# Side-chain replacements in a nanobody against a Nonomuraea NUDIX protein

The surface we are looking at belongs to a NUDIX domain-containing protein from Nonomuraea. Our nanobody covered one face of a helix, the strand beside it and the neighbouring loops, a patch where hydrophobic and charged side chains lay close together.

The target sequence: MTRRIDFYNDPQAPAVNSPVPSVNVVVTNEAGHILMIRCSDNDNWALPGGAIDLGESIPAAAVRETLEETGITCEVTGLVGTYSDPNHVILYTSNGEVRQEFSIVLTARAVAGEPTTSAESREVSWVPRDEMTNYRMDRSMSLRISHYLQSDGSRGPHIG

The starting nanobody: QVQLVESGGGLVQAGGSLRLSCAASGSISSIDIYGWYRQAPGKERELVAAIIILKGKTYYADSVKGRFTISRDNAKNTVYLQMNSLKPEDTAVYYCAAFLSGSLGFYWGQGTQVTVSS

Predicted starting complex, target first:
């Protein structure tokens, strides 16, 4: 059952009708492992995250989504980048919503809790950095994580 | 610039109940999330319950679902944790925490001891 379909530079993609900003969060523990979820809607692994609610700040959305999807309390520490490729189109099949990519990716430190699944996550795990390639991810998620892993502080956040 | 003061802890027999209170003062209009956390000796601090102010949505650790209830009294700027059917494994220091708008982190109370005897 597929409730989300991603299109990349696809002339058959439906027309965008919804610009919804969202967050993803690179949450690390003291070992430097990255918090990952296996998504209920497509079985891919991803960073915790989701749409920013009306009246909600970017950091508050990051903390809320991480808590909801993983049971982990986090504190935001920085910014990986922004991602707004209009050629990355997302269809939600249940309601016909068609979004273009509009994501803010943050870094955060885990401060409490243990990984716990939710309705949106079938698995929640701390993944060592050198094991990330063992996890099936959508290509946009792989790109965002690669920007995090390759960051050395000498350049600013990704702007896309 | 938020102060959180917990109260209501104490000693209780297994099967009993306690109600913890957390009075918030200072920049309270900026609070986005209240949480109750606990830490037992030799263990990591863990989430017990949280409430998202914007939508009133609540979250509970699996170990306390059905027994504990987080609630909020807007008029008193107070968050509560009603703890029923208490077990010895609920023994811990319980902390109130608040995440504020524009903050990147949480403000924490000093904690209140809950001890459940068998």
């Amino acid at each position: 059952m597929t409730r989300r379909i991603d299109f990349y530079n696809d002339p058959q993609a439906p027309a965008v009708n919804s610009p919804v900003p969202s967050v993803n969060v690179v949450v690390t523990n003291e070992a430097g492992h990255i918090l990952m979820i296996r998504c209920s809607d497509n079985d891919n692994w991803a960073l915790p995250g989701g749409a920013i609610d009306l009246g909600e700040s970017i950091p508050a959305a990051a903390v809320r989504e991480t808590l909801e999807e993983t049971g982990i309390t986090c504190e935001v520490t920085g910014l990986v980048g922004t991602y707004s490729d209009p050629n990355h189109v997302i269809l939600y099949t249940s309601n016909g919503e068609v979004r273009q990519e509009f994501s803010i990716v943050l870094t955060a430190r885990a401060v409490a809790g243990e990984p716990t699944t939710s309705a949106e996550s079938r698995e929640v795990s701390w993944v060592p950095r050198d094991e990330m390639t063992n996890y099936r991810m959508d290509r946009s998620m792989s790109l965002r994580i690669s920007h995090y892993l390759q960051s050395d502080g000498s350049r600013g956040p990704h702007i896309g | 610039q938020v102060q959180l003061v917990e109260s209501g802890g104490g000693l209780v027999q297994a099967g009993g109940s306690l109600r913890l209170s957390c009075a918030a003062s200072g920049s309270i209009s900026s609070i986005d999330i209240y949480g109750w956390y606990r830490q037992a000796p030799g263990k990591e601090r863990e989430l017990v319950a949280a409430i998202i102010i914007l939508k009133g949505k609540t979250y509970y650790a699996d170990s306390v679902k059905g027994r504990f209830t987080i609630s909020r009294d807007n008029a008193k700027n107070t968050v509560y944790l009603q703890m029923n059917s208490l077990k010895p494994e609920d023994t811990a220091v319980y902390y109130c925490a608040a995440f504020l708008s524009g903050s990147l982190g949480f403000y924490w109370g000093q904690g209140t001891q809950v001890t459940v005897s068998s």

Residues are numbered sequentially along each chain, not by an antibody scheme. Every structure, and every gain, loss or lack of change, was a computational estimate rather than a measurement. Each variant was built from, and compared with, the best design so far, the current lead.

## L54F, S103T and L104Y

We begin in the binder's loops. Leu54 in CDR2 rested on target Gly55. In CDR3, Ser103 grazed target Pro59, while Leu104 lay against Pro59 and Val76, hydrogen-bonding to Val76 backbone to backbone.

Together, the replacements were predicted to be strongly deleterious. No reliable binding pose emerged. The aromatic rings may have been too bulky, but no single replacement could be blamed.

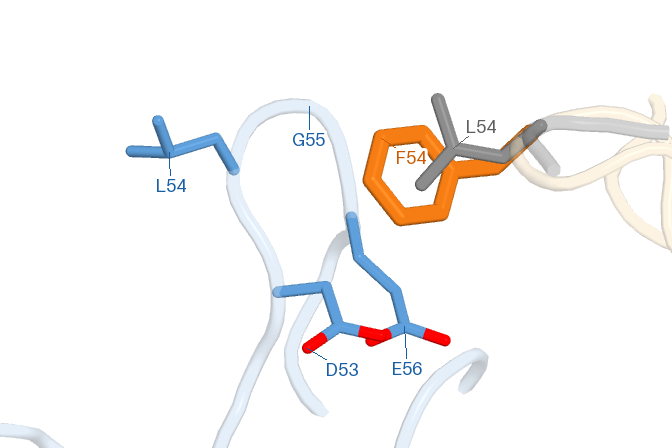
L54F beside target Asp53, Leu54, Gly55 and Glu56, with the old side chain gray, the new one orange and the target blue. Dashes in these pictures mark polar contacts in a single prediction; some don't hold up in repeat predictions, and the text doesn't count them.

## L54M

Here only binder Leu54, the residue on target Gly55, changed. Predicted affinity was far lower, and the nanobody could not be placed with confidence. Methionine is also hydrophobic, so leucine's branched, less flexible shape probably mattered.

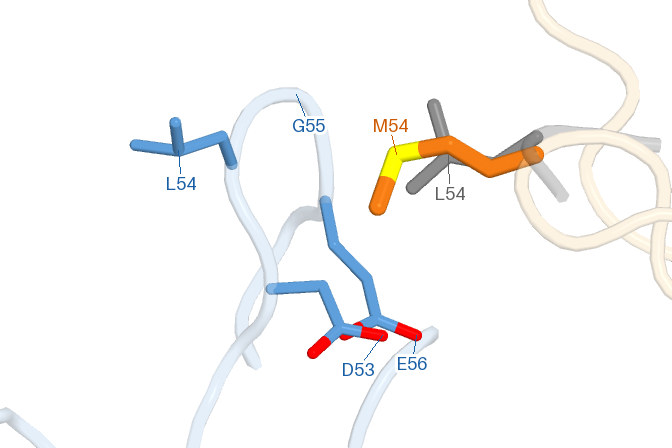
L54M beside target residues Asp53 through Glu56.

## F99M, L104M and F106K

Now consider CDR3. Phe99 covered target Pro59, Ala60 and Val63, and Leu104 met Pro59 and Val76. Phe106 leaned on target Val63 and Thr73, with a backbone hydrogen bond to Glu75.

This combination was predicted to be severely damaging. It yielded no dependable pose. Losing both rings and bringing a charge to a largely nonpolar patch were plausible causes.

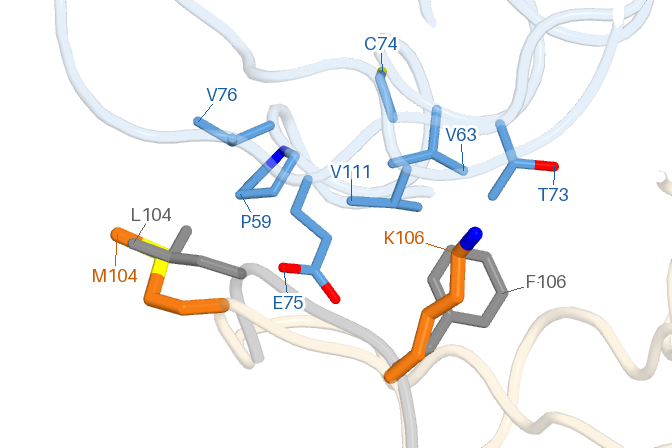
F106K and L104M, overlaid on the earlier design's pose, near target Pro59, Val63, Thr73 and Val76.

## I33D

Ile33 in CDR1 sat against Val63 of the target helix. With aspartate there, predicted affinity was much lower, and the starting design remained the current lead. The complex had no convincing arrangement, perhaps because burying a carboxylate against valine strips away its water without offering a partner.

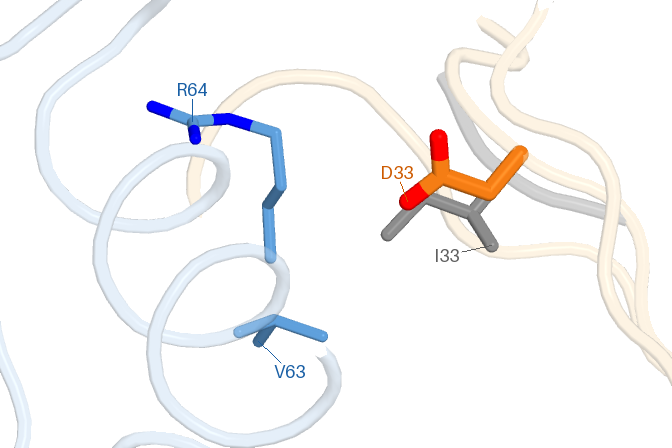
I33D, overlaid on the earlier design's pose, near target Val63 and Arg64.

## G105R

Gly105 in CDR3 only brushed target Glu75. Arginine was predicted to be beneficial, and this variant became the current lead.

You might expect a salt bridge, but the arginine also only brushed Glu75. Elsewhere, binder Ser101 gained a hydrogen bond to target Ser57, while Leu104 lost its backbone bond to target Val76. Replacing a flexible glycine may have steadied the loop, though the contacts offered no clear explanation.

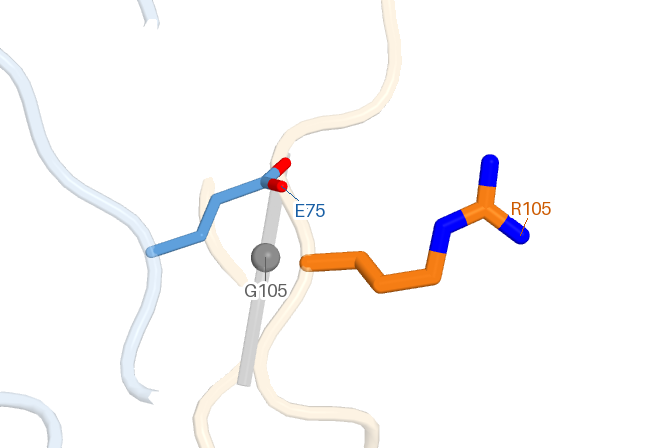
G105R next to target Glu75.

## I33F

Back at binder Ile33, the neighbour of target Val63, the replacement was an aromatic ring. It was predicted to be deleterious and was dropped. Phenylalanine found no lasting contact with the target. Taken with the aspartate result, this suggested a need for a nonpolar side chain of modest size.

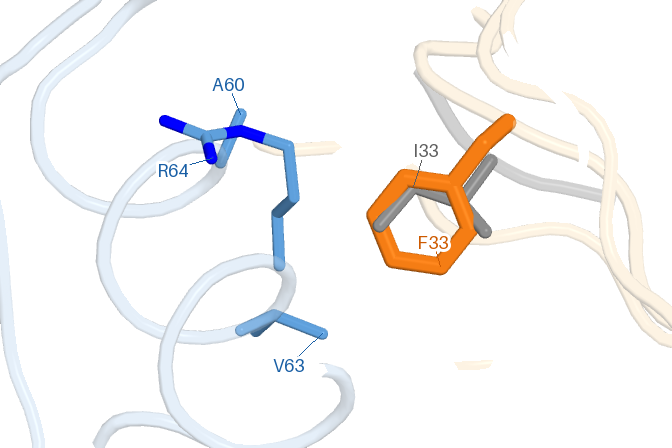
I33F with target Ala60, Val63 and Arg64.

## I28V, Y34I and K55R

In the current lead, neither Ile28 and Tyr34 in CDR1 nor Lys55 in CDR2 touched the target consistently, although Lys55 had paired with target Asp53 at the start.

Predicted affinity was higher, so all three replacements were carried forward. Val28 and Ile34 still made no stable contact, and Arg55 just reached target Asp53 and Leu54. Such faint contacts did not explain the gain or single out its source.

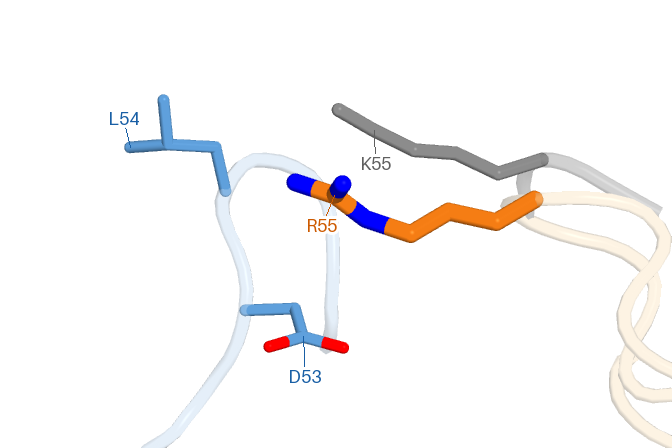
K55R near target Asp53 and Leu54.

## D32A and Y59L

Asp32 in CDR1 lay against target Ala60, while Tyr59 in CDR2 skimmed target Glu68. The pair of replacements was predicted to be advantageous and joined the current lead.

Ala32 only grazed Ala60, but Leu59 settled onto target Leu67 and Glu68. Binder Arg55 now formed a salt bridge with Glu68 and lay along target Arg64, despite their like charges. Binder Ser101 lost its contacts with target Ser57 and Pro59. A closer fit of CDR2 to the helix may have helped, as may removing a charge beside Ala60.

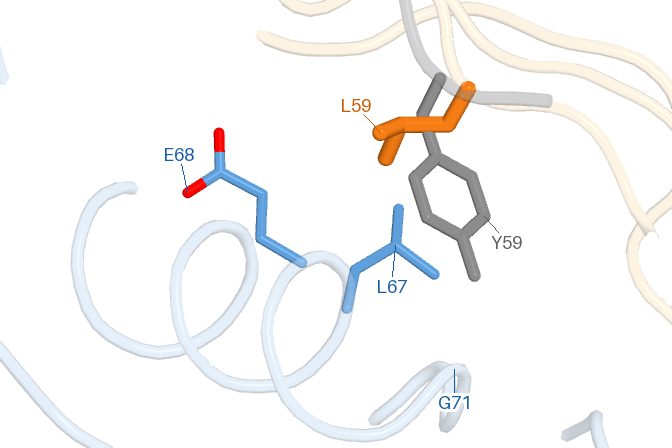
Y59L with target Leu67, Glu68 and Gly71.

## R105S

By now, binder Arg105 rested against target Glu75. Serine was predicted to be neutral, and the current lead kept arginine. The smaller residue made the same contact, so positive charge seemed dispensable. Perhaps the earlier gain came simply from leaving glycine behind.

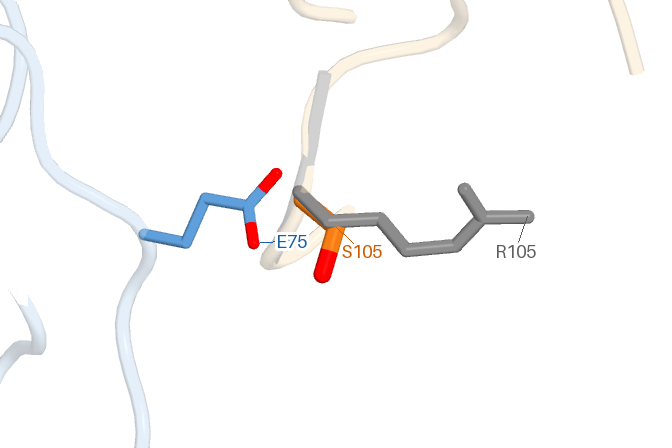
R105S next to target Glu75.

## R55F and F99I

Binder Arg55 formed salt bridges with target Asp53 and Glu68 while lying along Arg64. Binder Phe99 spanned target Pro59, Ala60 and Val63.

With both replaced, predicted affinity was lower, and the variant was set aside. Phe55 touched Asp53 and Arg64 but could form no salt bridge, and Ile99 scarcely reached Val63. The backbone bond between binder Leu104 and target Val76, present again in the current lead, disappeared. Either lost charge pairing or thinner packing could have been responsible.

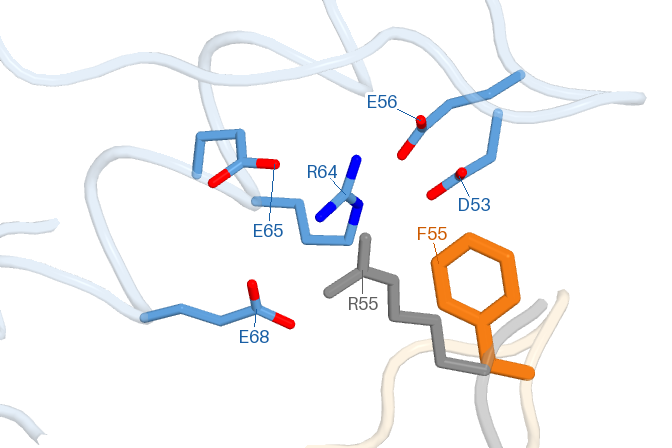
R55F among target Asp53, Glu56, Arg64, Glu65 and Glu68.

## I52E

Ile52 in CDR2 pressed against target Arg64. Glutamate in its place was predicted to be highly damaging.

No salt bridge formed, and Glu52 hardly met Arg64. Binder Arg55 lost its packing with Arg64 too, Arg45 left target Ala112, and Ser101 lost a backbone bond to target Ser57, while framework Glu44 picked up target Glu114. Isoleucine had probably been using the arginine's hydrocarbon stem, and nearby target Glu68 may have repelled the new acid.

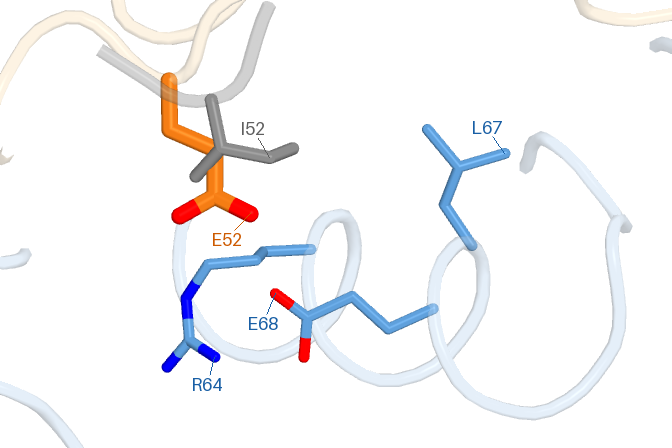
I52E with target Arg64, Leu67 and Glu68.

## L59F, S103G and L104G

Binder Leu59 sat on target Leu67 and Glu68. In CDR3, Ser103 brushed target Pro59, and Leu104 held Pro59 and Val76. These replacements were predicted to be deleterious, leaving the current lead unchanged.

Phe59 kept Leu67 but traded Glu68 for target Gly71. Gly103 still brushed Pro59, whereas Gly104 gave up leucine's contacts and merely grazed target Glu75. Binder Phe106 took over from Arg105 in packing against Glu75, and binder Lys57 lost a salt bridge to Glu68. A looser CDR3, stripped of its leucine, was one likely contributor.

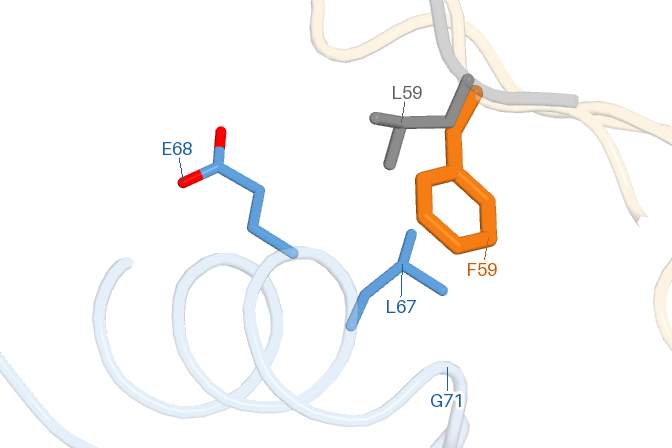
L59F with target Leu67, Glu68 and Gly71.

## F106Y

This replacement added a hydroxyl to binder Phe106, which lay on target Val63 and Thr73 and made a backbone hydrogen bond to Glu75. It was predicted to be tolerated, with no real gain, so phenylalanine stayed. Tyrosine preserved those contacts, suggesting that the shared ring did the work.

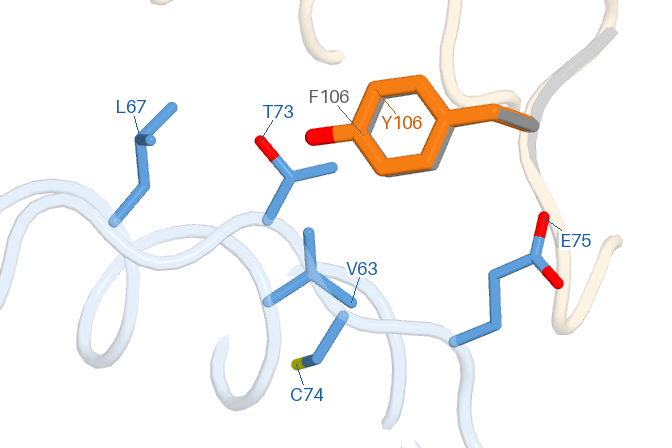
F106Y near target Val63, Leu67, Thr73, Cys74 and Glu75.

## R55G

Here binder Arg55 alone was replaced, removing the side chain that reached target Asp53, Arg64 and Glu68. Predicted affinity was lower, and arginine was retained.

Glycine made no persistent contact, and binder Leu104 again lost its backbone bond to target Val76. As the phenylalanine variant had hinted, the salt bridges probably outweighed any repulsion from Arg64.

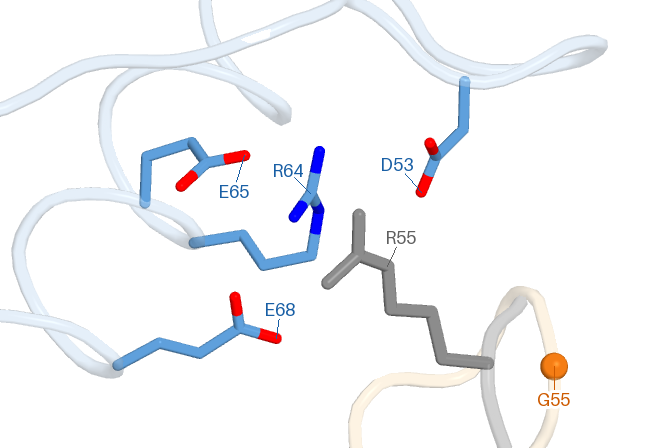
R55G among target Asp53, Arg64, Glu65 and Glu68.

## L54Q, S103F and R105Y

Binder Leu54 covered target Gly55 and Glu56. In CDR3, Ser103 skimmed target Pro59 and Arg105 leaned on Glu75. The variant was predicted to be damaging and was not adopted.

Gln54 exchanged that packing for a hydrogen bond to the backbone of the target's own Leu54. Phe103 and Tyr105 kept their predecessors' contacts, but binder Ser101 lost its backbone bond to target Ser57. Given the methionine result, losing leucine was the likeliest cause, though it was not isolated here.

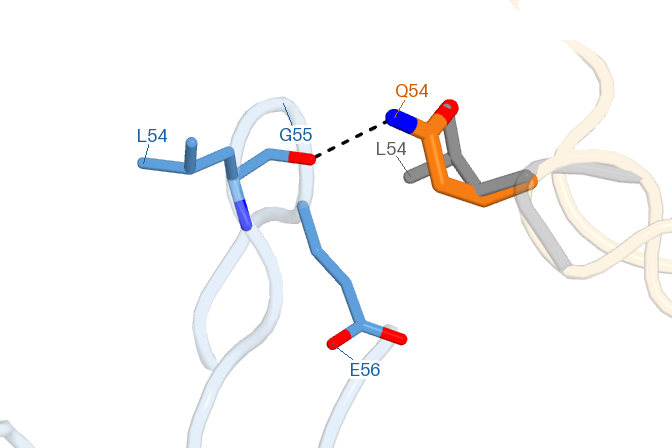
L54Q beside target Leu54, Gly55 and Glu56.

## The design with I28V, D32A, Y34I, K55R, Y59L and G105R

The best design overall was the one completed by D32A and Y59L. Its predicted affinity was far higher than the starting nanobody's, and its interface was modelled with confidence.

Its sequence: QVQLVESGGGLVQAGGSLRLSCAASGSVSSIAIIGWYRQAPGKERELVAAIIILRGKTLYADSVKGRFTISRDNAKNTVYLQMNSLKPEDTAVYYCAAFLSGSLRFYWGQGTQVTVSS

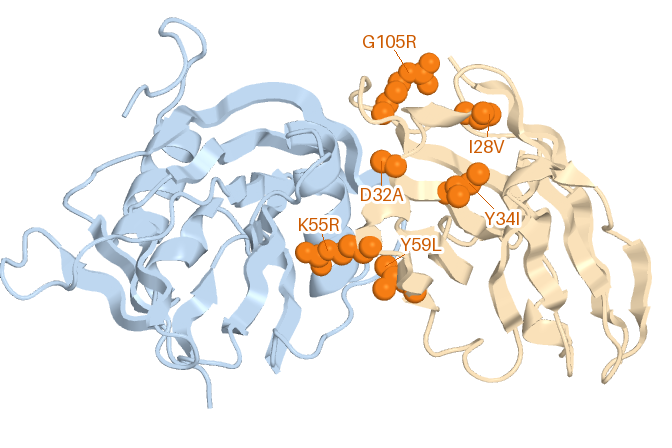
The whole final complex, with the target pale blue, the binder pale orange and side chains that differ from the start as orange spheres.

So what does this target want? The predictions favored branched, nonpolar binder side chains along the target helix and the loop before it: Ile33 on Val63 and Arg64, Ile52 on Arg64, and Leu54 on Gly55 and Glu56. Binder Leu59, Phe99 and Leu104 extended that cover, although they were only ever changed in combinations. Position 106 accepted either phenylalanine or tyrosine.

Beside this core, the models favored a long, positive side chain at binder position 55, paired with target Asp53 and Glu68, while binder Lys57 also reached Glu68. Position 105 did better with arginine than glycine, and serine served about as well. Framework Tyr37 and Arg45 held target Thr73, Ala112 and Gly113, but were never varied.

The predictions argued against acids at binder positions 33 and 52, phenylalanine at 33, and giving up Leu54 or Arg55. They also carried a wider lesson: before answering a target charge with its opposite, check whether the binder is already using that residue as a packing surface.